The target is PhnG, a protein of the bacterial phosphonate C-P lyase system.

Target sequence: MSSVNERPTDLPVDRSHRFELLAQLPERAAHELADHALTIVSGHVDIIVPPTVGMLMARAIDGAKGDQFNLAEILVTEARVTVNGHDGWAMVMGRRPDHALAVALIDACAEASPAVRTMVDRTIRHAASDRSASDARSWQDLAPTRVDFEISN

Starting binder sequence: MRSPTDLTVEFRFEYPSEDPKREFEYAKAFARQLADSLERSLGVRATIESEAEAFEDDRGRRKVEVIERIHLSRV

Predicted starting complex, target first:
């Protein structure tokens, strides 16, 4: 039986939070969700920016003196698509071309169809809830995109 | 006064775009991913400041610059 309503399942997921939750999905789950969304929307897909790995410079700025220095280069993967003329985009940390493409497709499909948007938001909230329960004890994201810095006083 | 944070991490993105609202949402989403990673990796609290500016390059092409600033403070 359906349980009581709790916390975020009562609120829509805004688009930037949707991107965050999509990036956290296991790649297999993201691919399956993209396939499902594309089946529902059923339309013309264009790849505008194919999945591309690049580097983003993280600059540190000392708030007291305004001194700047390069802190790290962050490996990212970007993709942009359209589905029936609706833009979808992703930029995820790491070398993850298939994941970036899946997220971009899901984003476009969610823009193309309110029904898909609802399905996607439900799916990613559920996955985030399950992941929190599973990850609470051990996993800390130490992925290669972690930024190291020292704070000088 | 911003004495609790001694460090801001800043990223700049340039996009060829006619729709700067969309690019702003994309950059915000990336900034949230990075801020969450920094909080976990460094044990800090991160807050995000986002801004976007449309401009034309020297060839007349419309572009958007999005600036994400992640303000780090000790927990």
């Amino acid at each position: 039986m359906s349980s009581v309503n709790e916390r975020p399942t009562d609120l829509p997921v805004d688009r930037s939070h949707r991107f965050e939750l999509l990036a956290q999905l296991p790649e297999r789950a993201a691919h399956e969700l993209a396939d499902h969304a594309l089946t529902i929307v059923s339309g013309h897909v264009d790849i505008i920016v194919p999945p591309t790995v690049g580097m983003l410079m993280a600059r540190a700025i000392d708030g007291a003196k305004g001194d700047q220095f390069n802190l790290a280069e962050i490996l990212v993967t970007e993709a942009r698509v359209t589905v029936n003329g609706h833009d979808g985009w992703a930029m995820v940390m790491g070398r993850r071309p298939d994941h970036a493409l899946a997220v971009a497709l899901i984003d476009a499909c969610a823009e193309a169809s309110p029904a898909v948007r609802t399905m996607v938001d439900r799916t990613i909230r559920h996955a985030a809830s399950d992941r929190s329960a599973s990850d609470a004890r051990s996993w800390q994201d130490l992925a290669p995109t972690r930024v190291d810095f020292e704070i000088s006083n | 006064m911003r004495s609790p944070t001694d460090l801001t991490v800043e990223f700049r993105f340039e996009y060829p775009s006619e729709d700067p609202k969309r690019e702003f949402e994309y950059a915000k989403a990336f900034a949230r991913q990075l801020a969450d990673s920094l909080e976990r990796s460094l044990g800090v609290r991160a807050t995000i400041e986002s801004e976007a500016e449309a401009f034309e390059d020297d060839r007349g092409r419309r572009k958007v610059e999005v600036i994400e600033r992640i303000h780090l403070s000790r927990v």

All structures and changes in binding described here are computed predictions, not measurements.

What does L7Y, in the binder's first strand, do? Predicted binding is about the same as for the starting design, which is the baseline. Neither leucine nor the larger tyrosine yields a reliable placement on the target, so there are no contacts to compare.

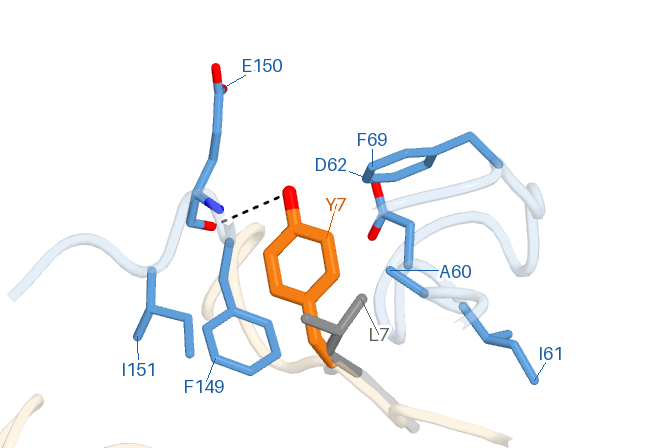
L7Y near target I61, F69 and F149, with the old side chain gray, the new one orange and target residues blue. Dashes in these pictures mark polar contacts in a single prediction; the description keeps to bonds found in a majority of the models.

And L7I, at the same position? This change is predicted to be tolerated, with no gain. Isoleucine keeps the hydrophobic character in a different shape, and the binder's placement stays uncertain.

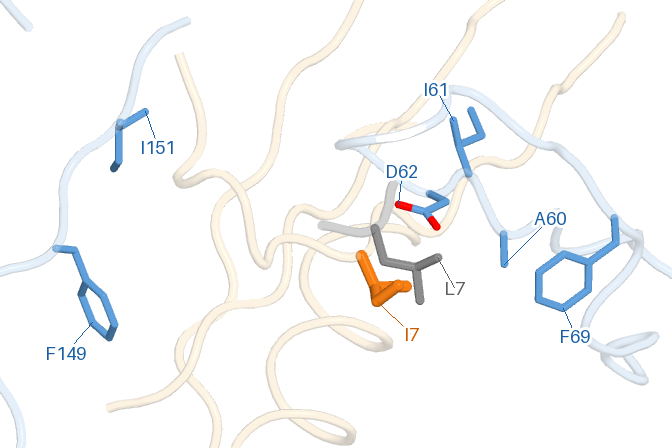
L7I near target A60, I61 and F69.

How does L38S, in the binder's first helix, fare? Predicted binding is essentially unchanged. Trading a hydrophobic side chain for a small polar one still gives no dependable model of the complex.

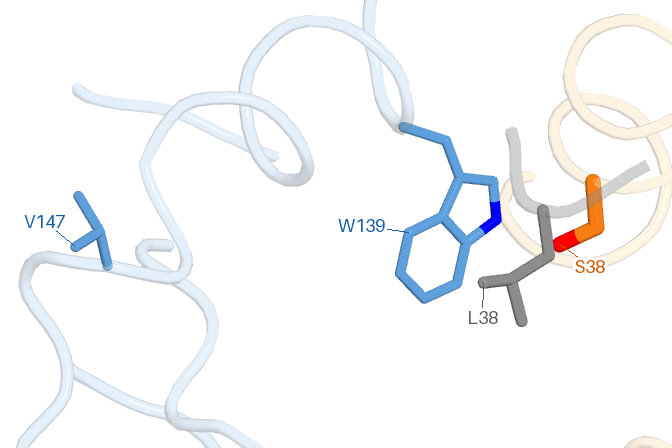
L38S near target W139 and V147.

What follows from E23H, earlier in that helix? It is predicted to be neutral. A negative charge is removed, but the binder again finds no settled position.

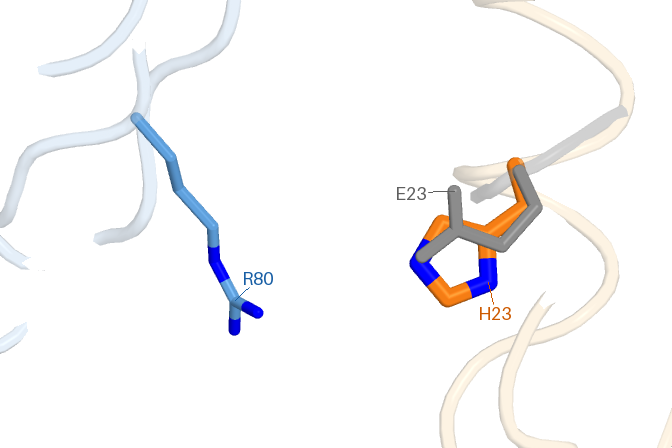
E23H near target R80.

What about D6Y, in a loop, together with Q33S in the helix? Predicted binding stays about level, and neither change is kept. Contacts do appear: Y6 forms a backbone hydrogen bond with target G63, and S33 rests against target E20. They bring no evident advantage.

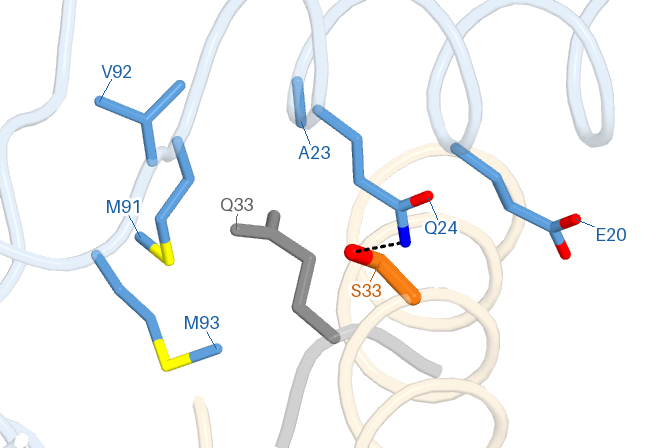
Q33S near target E20, A23 and M93.

What happens with A29G, in the same helix? Predicted binding is far stronger, and this mutant becomes the baseline. The previously unplaced binder now docks, with G29 just grazing target S16, F19 and E20. Glycine usually costs helix stability, but losing the methyl group plausibly lets the binder's helix lie closer to the target's.

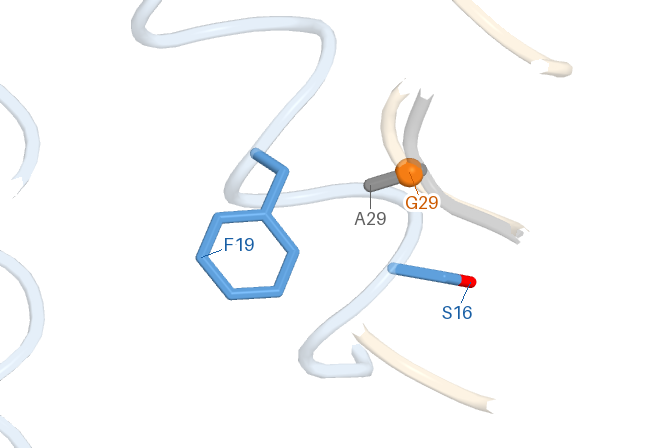
A29G beside target S16 and F19.

How do the helix changes R32E and S37A compare with that baseline? The pair is predicted to be damaging and is dropped. R32 forms a salt bridge with target D14 and a hydrogen bond to S16. E32 loses both and, although it bonds to the backbone of target H17, puts a negative charge near target E20. Binder E25 also loses its bond to the S16 backbone. Position 37 only brushes target M93 either way, so charge reversal is the likelier cause, though it is not tested alone.

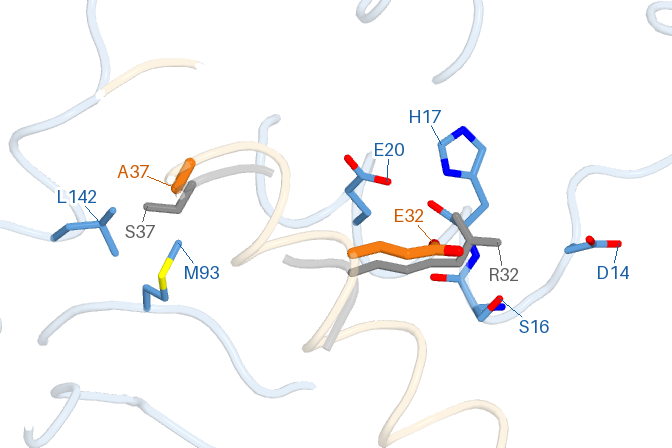
R32E and S37A with target D14, S16, E20 and M93.

Does E18D, in a binder loop, matter? Predicted binding hardly moves. Neither acidic residue makes lasting contact with the target, which probably explains the indifference.

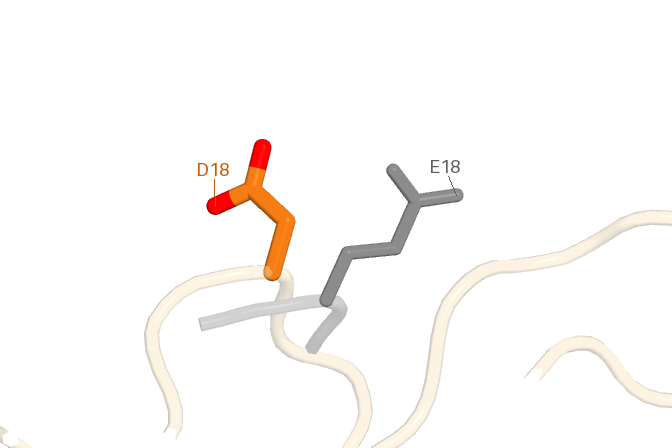
E18D, with no target residue close enough to be drawn.

What is the effect of F30L with D36E, both in the helix? Together they are predicted to destabilize the complex. F30 covers target L56, V76, M91 and M93, whereas the smaller leucine reaches only V76 and M91. D36 sits near the like-charged target E20, but hydrogen bonds to Q24 and pairs with R131. E36 loses these partners and approaches the acidic target D135. Binder R40 also leaves R131, while binder V9 gains contact with target L71. Either change could account for the decline.

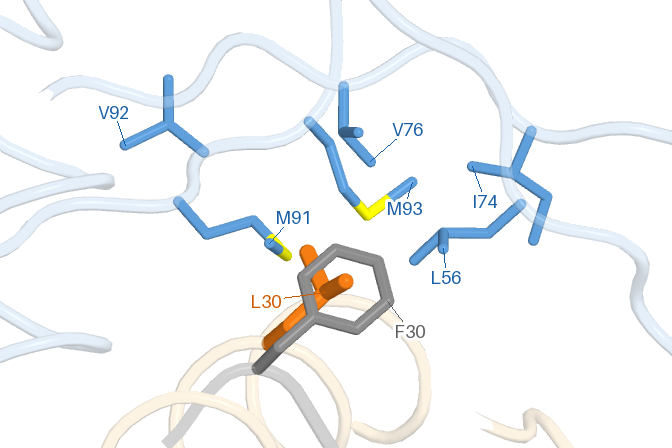
F30L among target L56, V76, M91 and M93.

How does Y15R, in the first strand, turn out? It is predicted to be tolerated, and the baseline stands. Y15 only skims target W89, while arginine lies near the similarly positive target R80. Elsewhere, binder Y26 gains a hydrogen bond to target D87 and binder F11 loses target I74, so gains and losses may cancel.

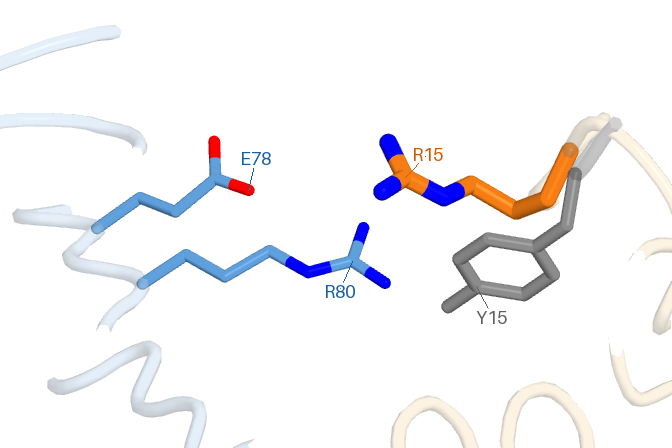
Y15R near target E78 and R80, with the old binder laid onto the new pose.

What does Y26M do in the helix? Predicted binding is no stronger or weaker. Methionine keeps tyrosine's packing against target F19 and W89 and adds A90 and M91, while binder E23 also meets W89. The wider contact earns nothing, but suggests that an aromatic ring is dispensable here.

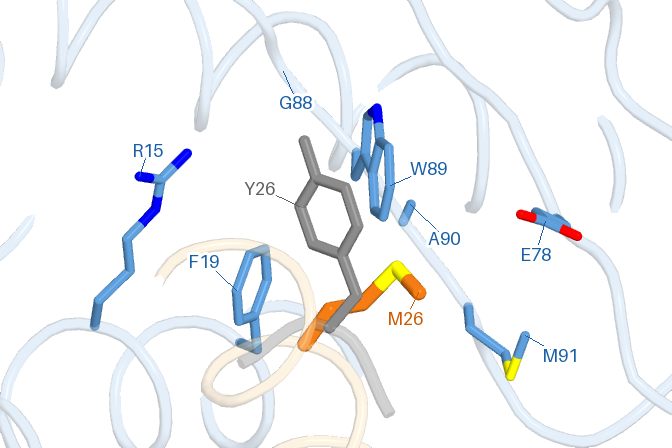
Y26M with target F19, W89, A90 and M91.

And Y26K combined with its neighbor E25Q? This mutant is also predicted to be neutral and is not kept. Lysine still lies against target F19 and W89, presumably using its hydrocarbon stem. Q25 retains the bond to the backbone of target S16 and adds one to its side chain, while binder F11 loses target A58 and I74.

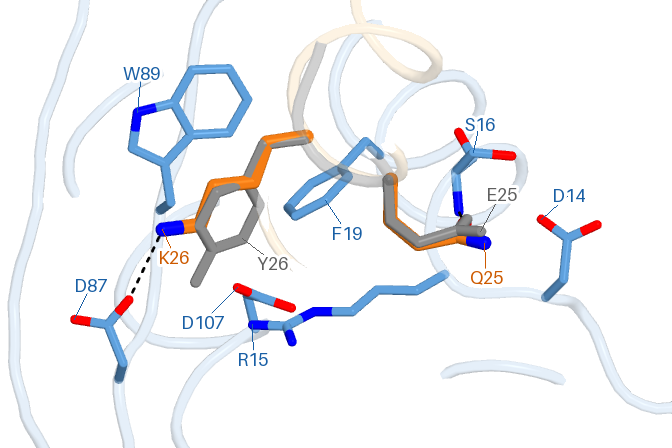
Y26K and E25Q with target S16, F19 and W89.

What comes of V9A with F11Y, in the first strand? Predicted binding is far weaker, and the binder can no longer be placed reliably. In the baseline, V9 lightly touches target A58, R59 and L71, and F11 packs against L56, M57, A58 and I74. A hydroxyl may suit that greasy patch poorly, and alanine offers less surface, but the two effects cannot be separated.

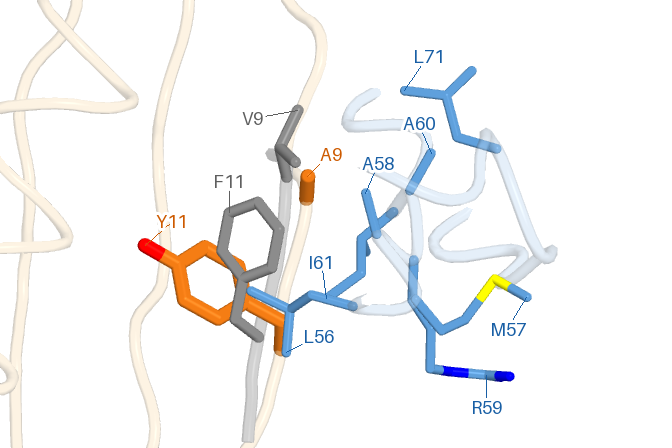
F11Y and V9A near target L56, A58 and L71, with the mutant laid onto the earlier design's pose.

How does the helix respond to L34H? The change is predicted to be tolerated, without benefit. The more polar histidine contacts target I74 as leucine does. Binder V9 gains packing with target A58 and binder E25 engages target R15 and S16 more closely, while binder F13 loses target M91.

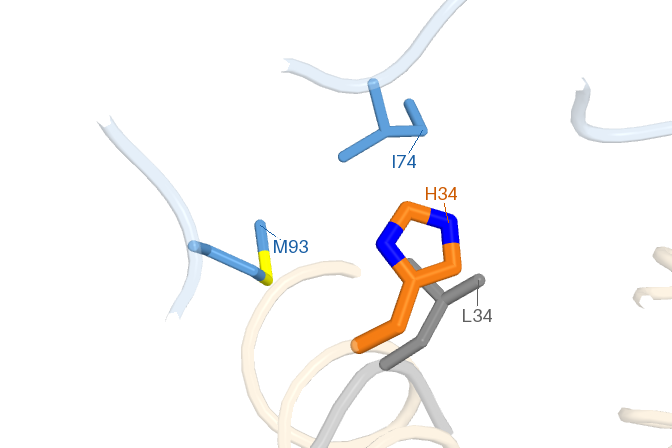
L34H near target I74 and M93.

What about E10A in the strand with Q33E in the helix? The combination is predicted to be severely damaging, and no trustworthy docking remains. In the baseline, E10 pairs its backbone with target R59 and leans on I61. Q33 touches target A23 and hydrogen bonds to the backbones of M91 and M93. Alanine could keep the backbone pairing, but glutamate cannot donate hydrogen bonds as an amide does and would bring charge into the interface. That makes Q33E a suspect, although E10A may contribute.

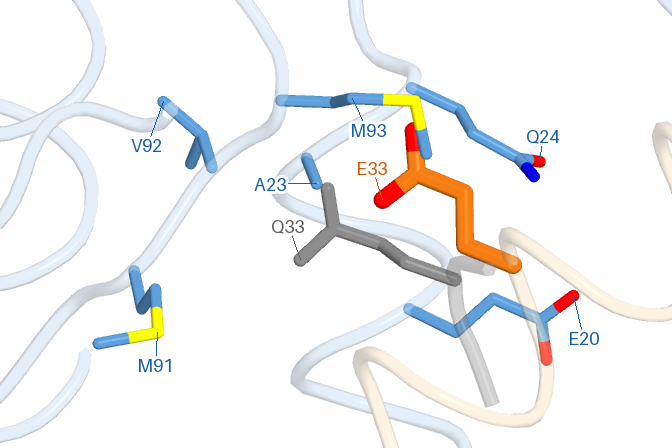
Q33E among target E20, A23, M91 and M93.

Returning to position 15, what does Y15L do? Predicted binding is much weaker. Leucine packs more firmly on target W89 than tyrosine does, and binder V9 and P16 gain target A58 and R80, respectively. However, binder F11 loses target A58 and I74, and binder F13 loses M91. The strand may sit differently, but these contacts do not explain so large a drop.

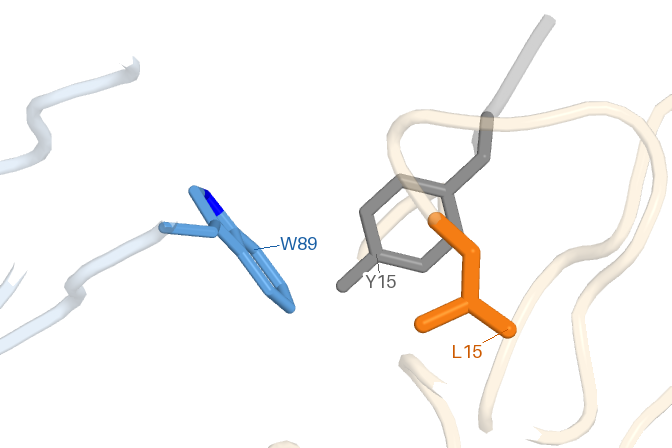
Y15L beside target W89.

What happens when Q33N shortens the helix's amide side chain? It is predicted to destabilize the complex. Asparagine gives up the bonds to the backbones of target M91 and M93, bonding instead to Q24 and the E20 backbone. Binder R32 loses its packing on target S16 and H17, and binder E25 trades its S16 backbone bond for simple packing. Glutamine's reach seems to matter in this docked arrangement.

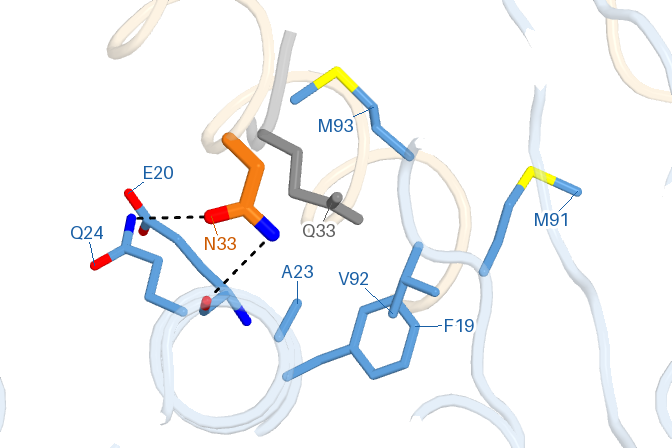
Q33N with target E20, Q24, M91 and M93.

How does Y15F fare? It is predicted to be advantageous and joins A29G in the baseline. Tyrosine's light touch on target W89 gives way to no persistent contact at all. Binder E25 and Y26 gain hydrogen bonds to target S16 and D87, respectively, while binder F11 and F13 lose some packing. The benefit is probably indirect, and the contacts leave its cause unclear.

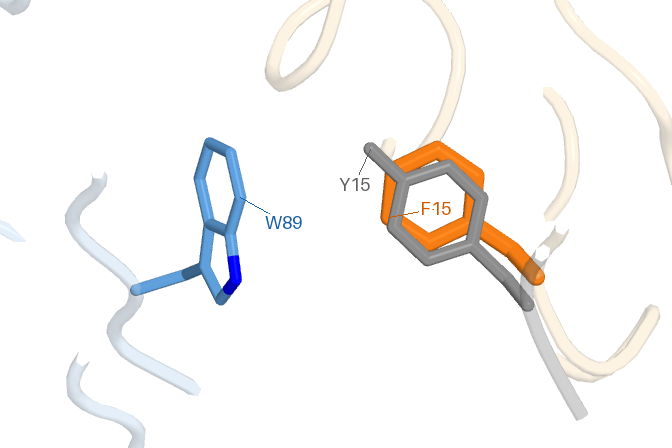
Y15F beside target W89.

What do R22L and Y26V, a helical turn apart, do together? Predicted binding is far stronger, and both are kept. R22 forms a salt bridge with target D87 but lies near the positive R80, whereas L22 packs against target R15, F19 and W89. V26 gives up tyrosine's hydrogen bonds to R15 and D87, keeps F19 and W89, and adds M91. Binder F15 now reaches M91 too, and binder F13 regains target L56, although binder D19 nears the like-charged D87. Compact hydrophobic groups appear to suit this patch, but neither change can be credited alone.

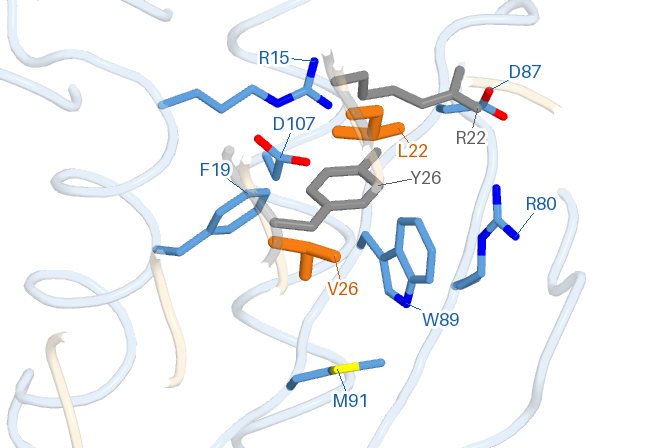
Y26V and R22L with target R15, F19, W89 and M91.

This mutant, carrying Y15F, R22L, Y26V and A29G, is the best overall, with a confidently modelled interface and far stronger predicted binding than the start.

Final binder sequence: MRSPTDLTVEFRFEFPSEDPKLEFEVAKGFARQLADSLERSLGVRATIESEAEAFEDDRGRRKVEVIERIHLSRV

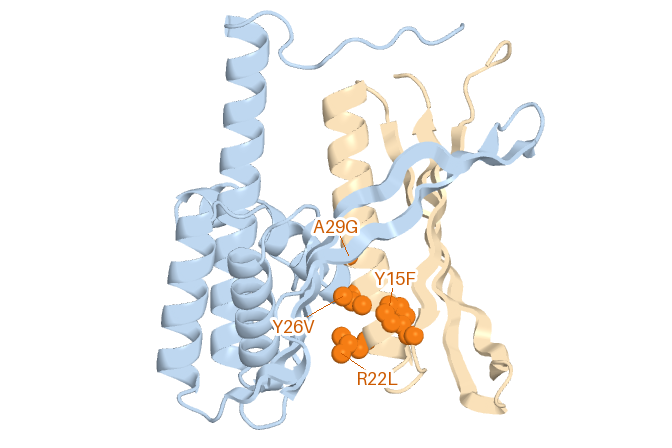
The whole final complex, with the target pale blue, the binder pale orange and side chains that differ from the start as orange spheres.

The predictions favor a binder that pairs a strand with the target's edge and lays a helix alongside. Binder D6, T8 and E10 make backbone bonds to target G63, I61 and R59. Hydrophobic side chains cover the neighboring surface: F13 and F30 over target L56 and M91, and F15, L22 and V26 around target W89, with the latter two also meeting F19. Position 29 does best with glycine, apparently to leave room for the target's helix.

Among the binder's polar positions, the predictions favor glutamine at 33 to reach the target's M91 and M93 backbones, arginine at 32 near target S16 and E20, and aspartate at 36 for target Q24 and R131. Binder R40 adds a salt bridge to target D135. The predictions argue against leucine at 15 and asparagine at 33. With less certainty, because these come only in pairs, they also discourage acids at 32 or 33, a smaller residue at 30, a longer acid at 36, tyrosine at 11, and alanine at 9 or 10.